# Editing a nanobody against T cell receptor alpha variable 39

The target was T cell receptor alpha variable 39: MKKLLAMILWLQLDRLSGELKVEQNPLFLSMQEGKNYTIYCNYSTTSDRLYWYRQDPGKSLESLFVLLSNGAVKQEGRLMASLDTKARLSTLHITAAVHDLSATYFCAVD

The starting nanobody, numbered sequentially rather than by an antibody scheme: QVQLVESGGGLVQAEGSLRLSCLVSGDTSVVLAMGWYRQAPGKQREFVARIMHDGYTKYADSVRGRFTISKDNSKKTLYLQMGSLQPEDTAVYYCRLEGYGVYWGQGTQVTVSS

Predicted structure:
Amino acid sequence: MKKLLAMILWLQLDRLSGELKVEQNPLFLSMQEGKNYTIYCNYSTTSDRLYWYRQDPGKSLESLFVLLSNGAVKQEGRLMASLDTKARLSTLHITAAVHDLSATYFCAVD
Amino acid sequence: QVQLVESGGGLVQAEGSLRLSCLVSGDTSVVLAMGWYRQAPGKQREFVARIMHDGYTKYADSVRGRFTISKDNSKKTLYLQMGSLQPEDTAVYYCRLEGYGVYWGQGTQVTVSS
Repeated sequence: MKKLLAMILWLQLDRLSGELKVEQNPLFLSMQEGKNYTIYCNYSTTSDRLYWYRQDPGKSLESLFVLLSNGAVKQEGRLMASLDTKARLSTLHITAAVHDLSATYFCAVD
Repeated sequence: QVQLVESGGGLVQAEGSLRLSCLVSGDTSVVLAMGWYRQAPGKQREFVARIMHDGYTKYADSVRGRFTISKDNSKKTLYLQMGSLQPEDTAVYYCRLEGYGVYWGQGTQVTVSS
């Protein structure tokens, strides 16, 4: 089995306001091929749009999903994102991890 | 790691226009959103406008229809076109960037005389 890597960057403390807008968990994920994983994004503000982005090494940041409403679910291949605006939580679920999913994933809100 | 430098502020008469610029330098491999905030004397810093990586824009109600946020990725520059300026728009305007962390510029003063 190959060791797969997906990195998740946590948008950190705003130095001037002392606020965390978005927290991603885990910040670092080592995956094994064929296993399922979940990446979480908690946000602190009321927002109209939640974004998932992907960046492969050496490549441009790309939009993966945009979620617009409570209960929204979007899927592309092995990746599925969901949004719970009451809990201010989005999940990115990985089904049966493969090497092609190895990338950096970012969560953002508007 | 990232530096933001605002420019384009100044004194302008009511109903006039200004264009603010924010030059971004340093590591720009990840830019999720950029925006403008302002702080008037004796008031808290408030949101003005934001542009997401995909170009989606959001505005404070007080500036909607008068201000336009835009970016030029090739020049690493964020803009705020301000029109129909009123004395209530007088403030220090700050650029904000969301990337690996949250970054702020030092601000540029806008003063609108009646």

All structures and outcomes were computed, with a prediction model's scoring of the interface standing in for laboratory measurement.

## L32F and D54P

With L32F in CDR1 and D54P in CDR2, the modelled interface improved. Phe32 kept leucine's contacts with target Tyr53, Leu61 and Phe106 and exchanged Ala108 for Leu11, plausibly fitting this hydrophobic patch better. Pro54 lay against target Ser63, giving up aspartate's salt bridge to Arg49 and hydrogen bond to Tyr51.

The pose shifted, and binder Ser29 and His53 gained hydrogen bonds to the backbone of target Leu61. Neither edit could be credited alone, and both passed into the incumbent, the best design so far.

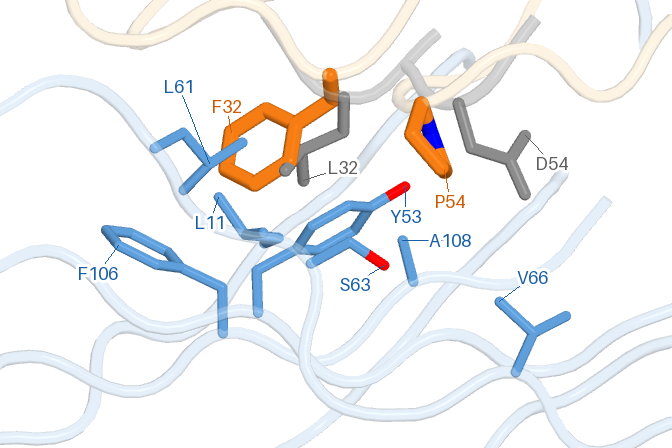
L32F and D54P near target Leu11, Tyr53, Leu61, Ser63 and Phe106, with old side chains gray, new ones orange and target residues blue. These views use one predicted model apiece and draw its polar contacts as dashes; the discussion ignores those that don't recur across predictions.

## R50K, H53V and K58Q

The CDR2 variant R50K, H53V and K58Q was far inferior by the score. Binder Arg50 and Lys58 had formed salt bridges with target Asp110 and Asp48, respectively, while His53 had rested against target Tyr53 and Leu61. No reliable pose emerged, so disrupted charge pairing and ring packing were only inferred causes.

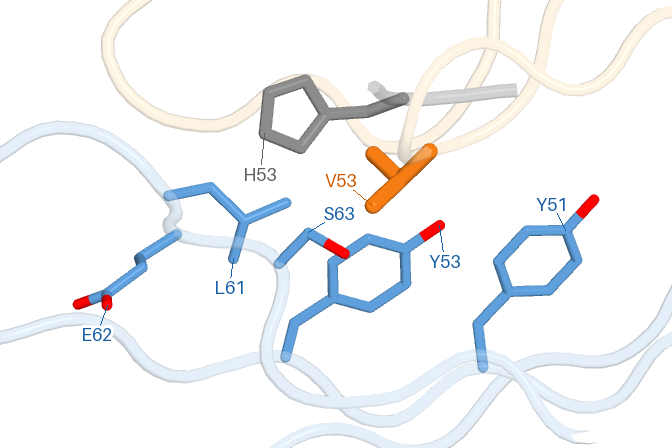
H53V overlaid on the incumbent's pose, near target Tyr53 and Leu61.

## S29T and T57H

The modelled interface deteriorated sharply with S29T in CDR1 and T57H in CDR2. The original residues had hydrogen-bonded through their backbones to target Leu61 and Arg49, respectively. Such bonds can survive substitution, so the contacts did not explain the loss.

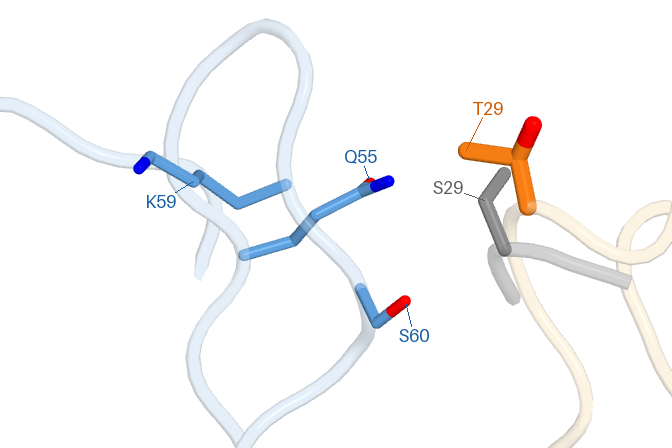
S29T superimposed on the earlier pose, beside target Gln55, Lys59 and Ser60.

## V30S and K58N

Pairing V30S with K58N proved far inferior by the score. Binder Val30 had only grazed target Gln55 and Leu61, whereas Lys58 had engaged the acidic Asp48 and Asp110. A short, neutral asparagine could not reproduce that salt bridge, a plausible cost.

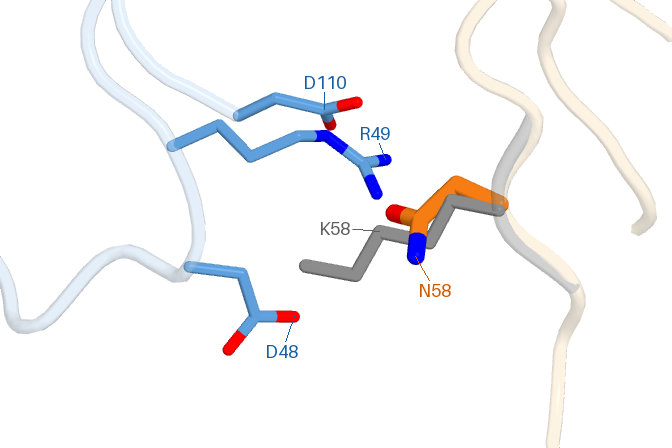
K58N placed on the incumbent's pose, near target Asp48 and Asp110.

## F32L and H53R

F32L and H53R made the modelled interface deteriorate greatly. The edits removed two binder rings that had both lain against target Tyr53 and Leu61. Leucine offered less surface, and a flexible, charged arginine may have suited that patch poorly.

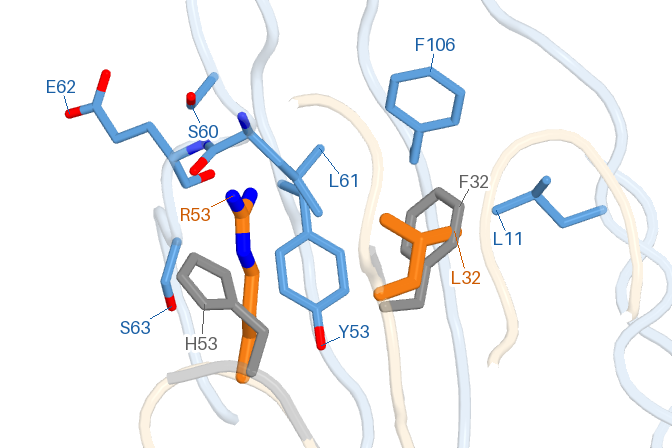
F32L and H53R overlaid on the earlier pose, around target Tyr53, Leu61 and Phe106.

## R50A, M52I and H53I

By the score, R50A, M52I and H53I together were far inferior. Alanine could not maintain Arg50's salt bridge to target Asp110. Branched isoleucines may also have fitted badly where Met52 had met target Tyr51 and Asp110, and where His53 had hydrogen-bonded to Leu61.

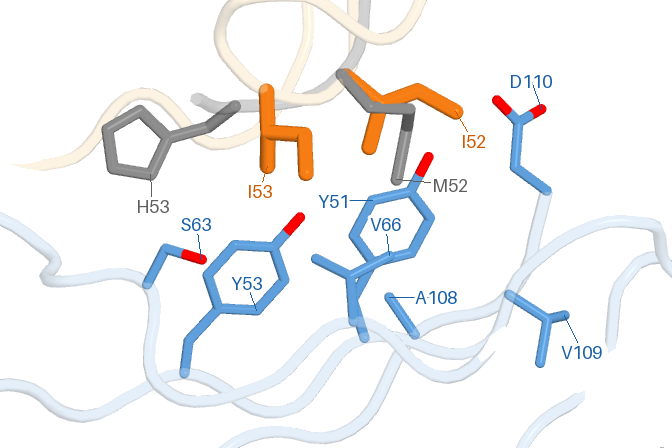
H53I and M52I laid onto the incumbent's pose, near target Tyr51, Tyr53 and Asp110.

## Y56F and T57R

After Y56F and T57R, the modelled interface deteriorated markedly. Binder Tyr56 had nestled against target Arg49, Tyr51 and Val66, and phenylalanine retained its ring. Arg57 might have been repelled by target Arg49, though the missing tyrosine hydroxyl could also have mattered.

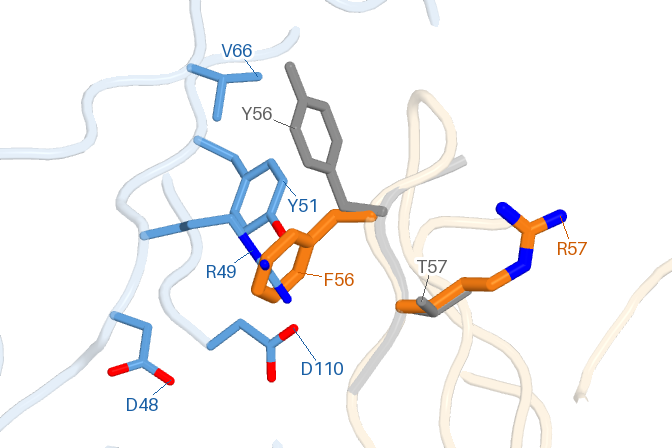
Y56F and T57R superimposed on the earlier pose, beside target Arg49, Tyr51 and Val66.

## S29Q, Y100L and G101S

Combining S29Q with the CDR3 edits Y100L and G101S gave a variant superior by the score. Gln29 preserved the backbone hydrogen bond to target Leu61 and added a bond to the backbone of Gly58, probably through its longer reach.

Leu100 settled against target Phe106, replacing tyrosine's contact with Leu9 and hydrogen bond to Gln55. Binder position 101 had no persistent contact before or after. All three edits entered the incumbent, their separate contributions unresolved.

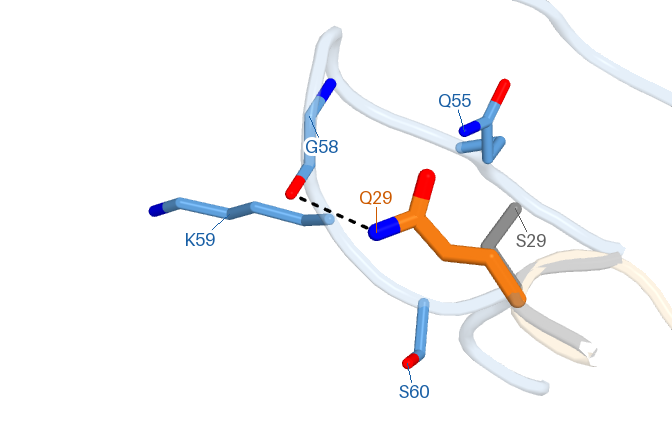
S29Q beside target Gln55, Gly58, Lys59 and Ser60.

## V30T and A33F

The CDR1 pair V30T and A33F was far inferior to the new incumbent by the score. Val30 had leaned on target Gln55, while Ala33 had lacked a steady partner. Without a dependable pose, the effects of added polarity and added bulk could not be separated.

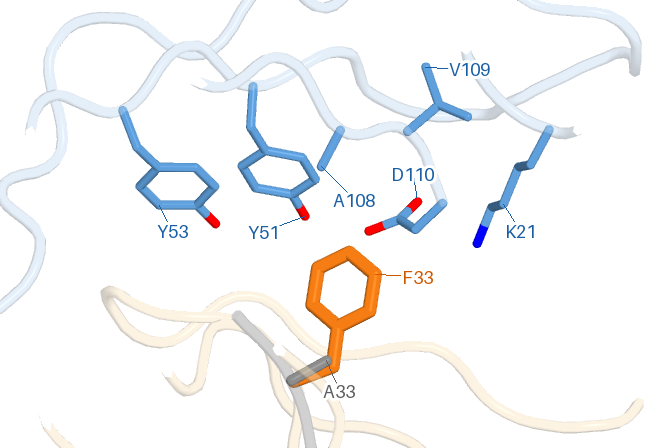
A33F with target Tyr51, Tyr53, Ala108 and Asp110.

## F32L and R50H

The modelled interface deteriorated severely under F32L and R50H. Leucine probably covered less of the target patch around Leu11 and Phe106. Histidine, shorter and mostly neutral, was unlikely to replace arginine opposite target Asp110.

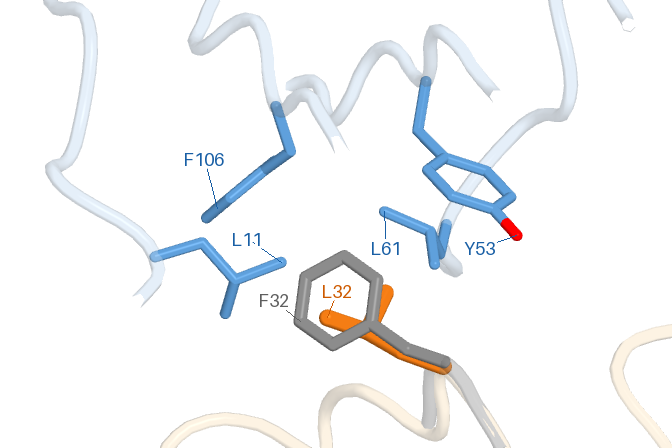
F32L overlaid on the incumbent's pose, among target Leu11, Tyr53, Leu61 and Phe106.

## P54K and T57Y

P54K with T57Y was far inferior by the score. Binder Pro54 had touched target Ser63, and Thr57 had bonded to Arg49. Losing proline's rigidity while adding a bulky tyrosine may have altered the shape of CDR2.

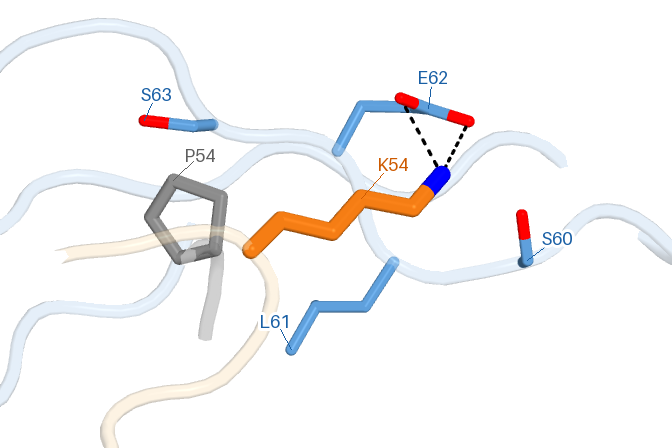
P54K near target Leu61, Glu62 and Ser63.

## T57F and L100S

With T57F and L100S, the modelled interface deteriorated steeply. A small, polar serine was a poor substitute for Leu100 against target Phe106, at least on chemical grounds. Phe57 may additionally have disturbed the backbone bond to target Arg49.

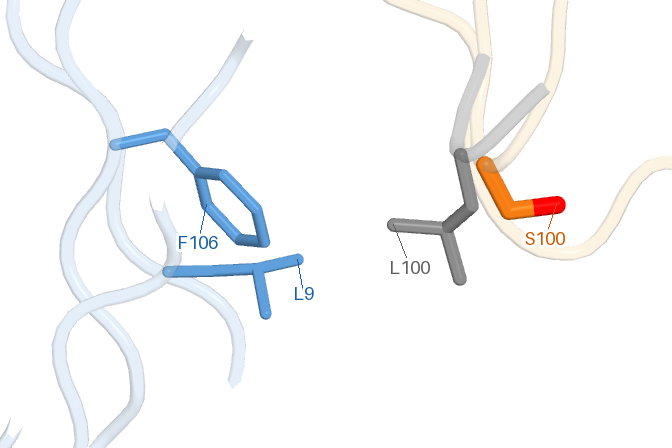
L100S placed on the earlier pose, near target Leu9 and Phe106.

## F32W and T57D

The variant bearing F32W and T57D was far inferior by the score. Tryptophan may have been too large for Phe32's place among target Leu11, Tyr53, Leu61 and Phe106. Any attraction between Asp57 and target Arg49, threonine's former partner, did not rescue the pair.

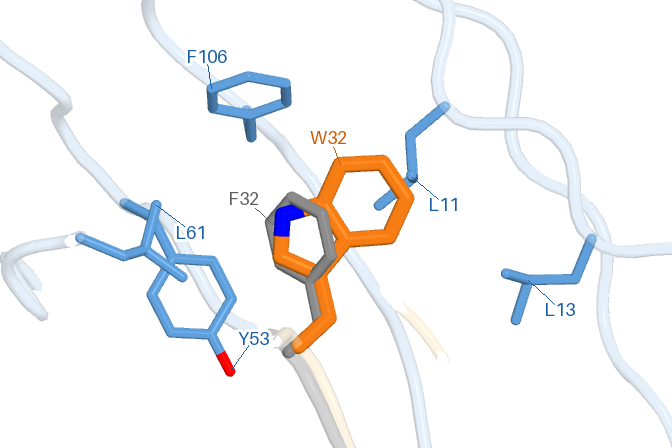
F32W superimposed on the incumbent's pose, among target Leu11, Tyr53, Leu61 and Phe106.

## F32L and H53R revisited

When F32L and H53R were applied to the updated incumbent, the modelled interface again deteriorated greatly. The contacts gained by binder Gln29 and Leu100 apparently could not compensate for removing both rings from target Tyr53 and Leu61.

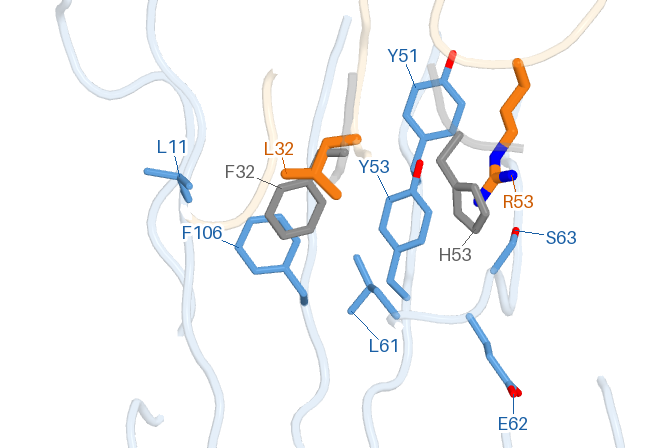
F32L and H53R near target Tyr53, Leu61, Glu62 and Phe106.

## A33Y and E98R

A33Y in CDR1 and E98R in CDR3 improved the modelled interface. Tyr33 reached target Leu13, which alanine had not. Glu98 had previously lain against that leucine, whereas Arg98 merely brushed target Leu11.

An aromatic ring plausibly suited Leu13 better than a glutamate did, although neither edit was tested alone. The earlier loss with A33F therefore implied no general ban on bulk there. Both edits joined the incumbent.

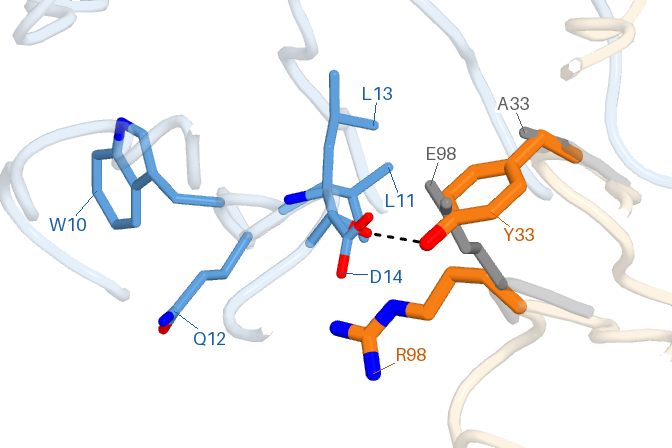
E98R and A33Y beside target Leu11, Leu13 and Asp14.

## Y33R, Y56L and R96Q

Y33R, Y56L and R96Q yielded a variant far inferior by the score. It lost the binder rings that had covered target Leu13 and the Arg49, Tyr51 and Val66 patch. These seemed the likelier causes, since Arg96 in CDR3 had made no lasting contact.

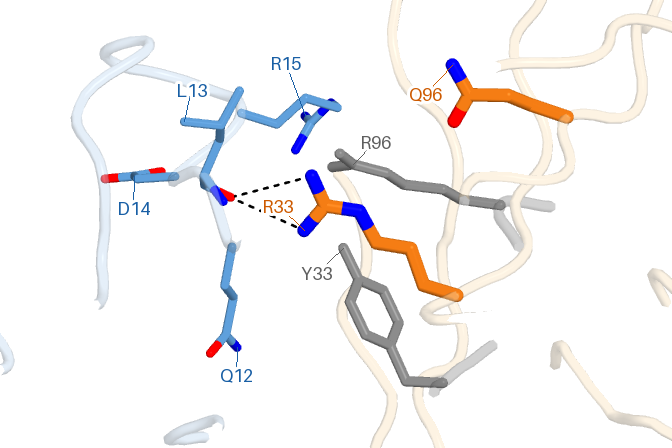
Y33R and R96Q near target Leu13, Asp14 and Arg15.

## The resulting design

The best design carried S29Q, L32F, A33Y, D54P, E98R, Y100L and G101S: QVQLVESGGGLVQAEGSLRLSCLVSGDTQVVFYMGWYRQAPGKQREFVARIMHPGYTKYADSVRGRFTISKDNSKKTLYLQMGSLQPEDTAVYYCRLRGLSVYWGQGTQVTVSS

It was far superior to the start by the score, although its interface was predicted with only moderate confidence.

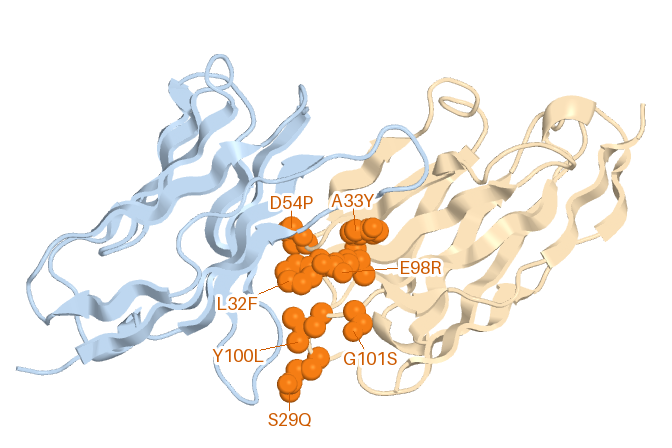
The final complex, with the target pale blue, the binder pale orange and side chains differing from the start as orange spheres.

## What the predictions favored

The predictions favored hydrophobic and aromatic cover for the target's strands. Binder Phe32 and His53 shared target Tyr53 and Leu61, Leu100 met Phe106, and Tyr33 met Leu13. Binder Met52 and Tyr56 both lay against target Tyr51, with Pro54 on Ser63.

Polar contacts complemented this packing. Binder Gln29 bonded to the target backbone at Gly58 and Leu61, Thr57 bonded through its backbone to Arg49, and Lys58 supplied positive charge beside Asp48 and Asp110. Binder Arg50 was retained, though it ended against target Leu13 rather than paired with Asp110.

The rejected variants all combined edits and lacked trustworthy poses, so warnings about single positions remained tentative. Within that limit, the predictions argued against shrinking or enlarging binder Phe32, replacing Arg50, His53, Tyr56 or Thr57, and neutralizing Lys58.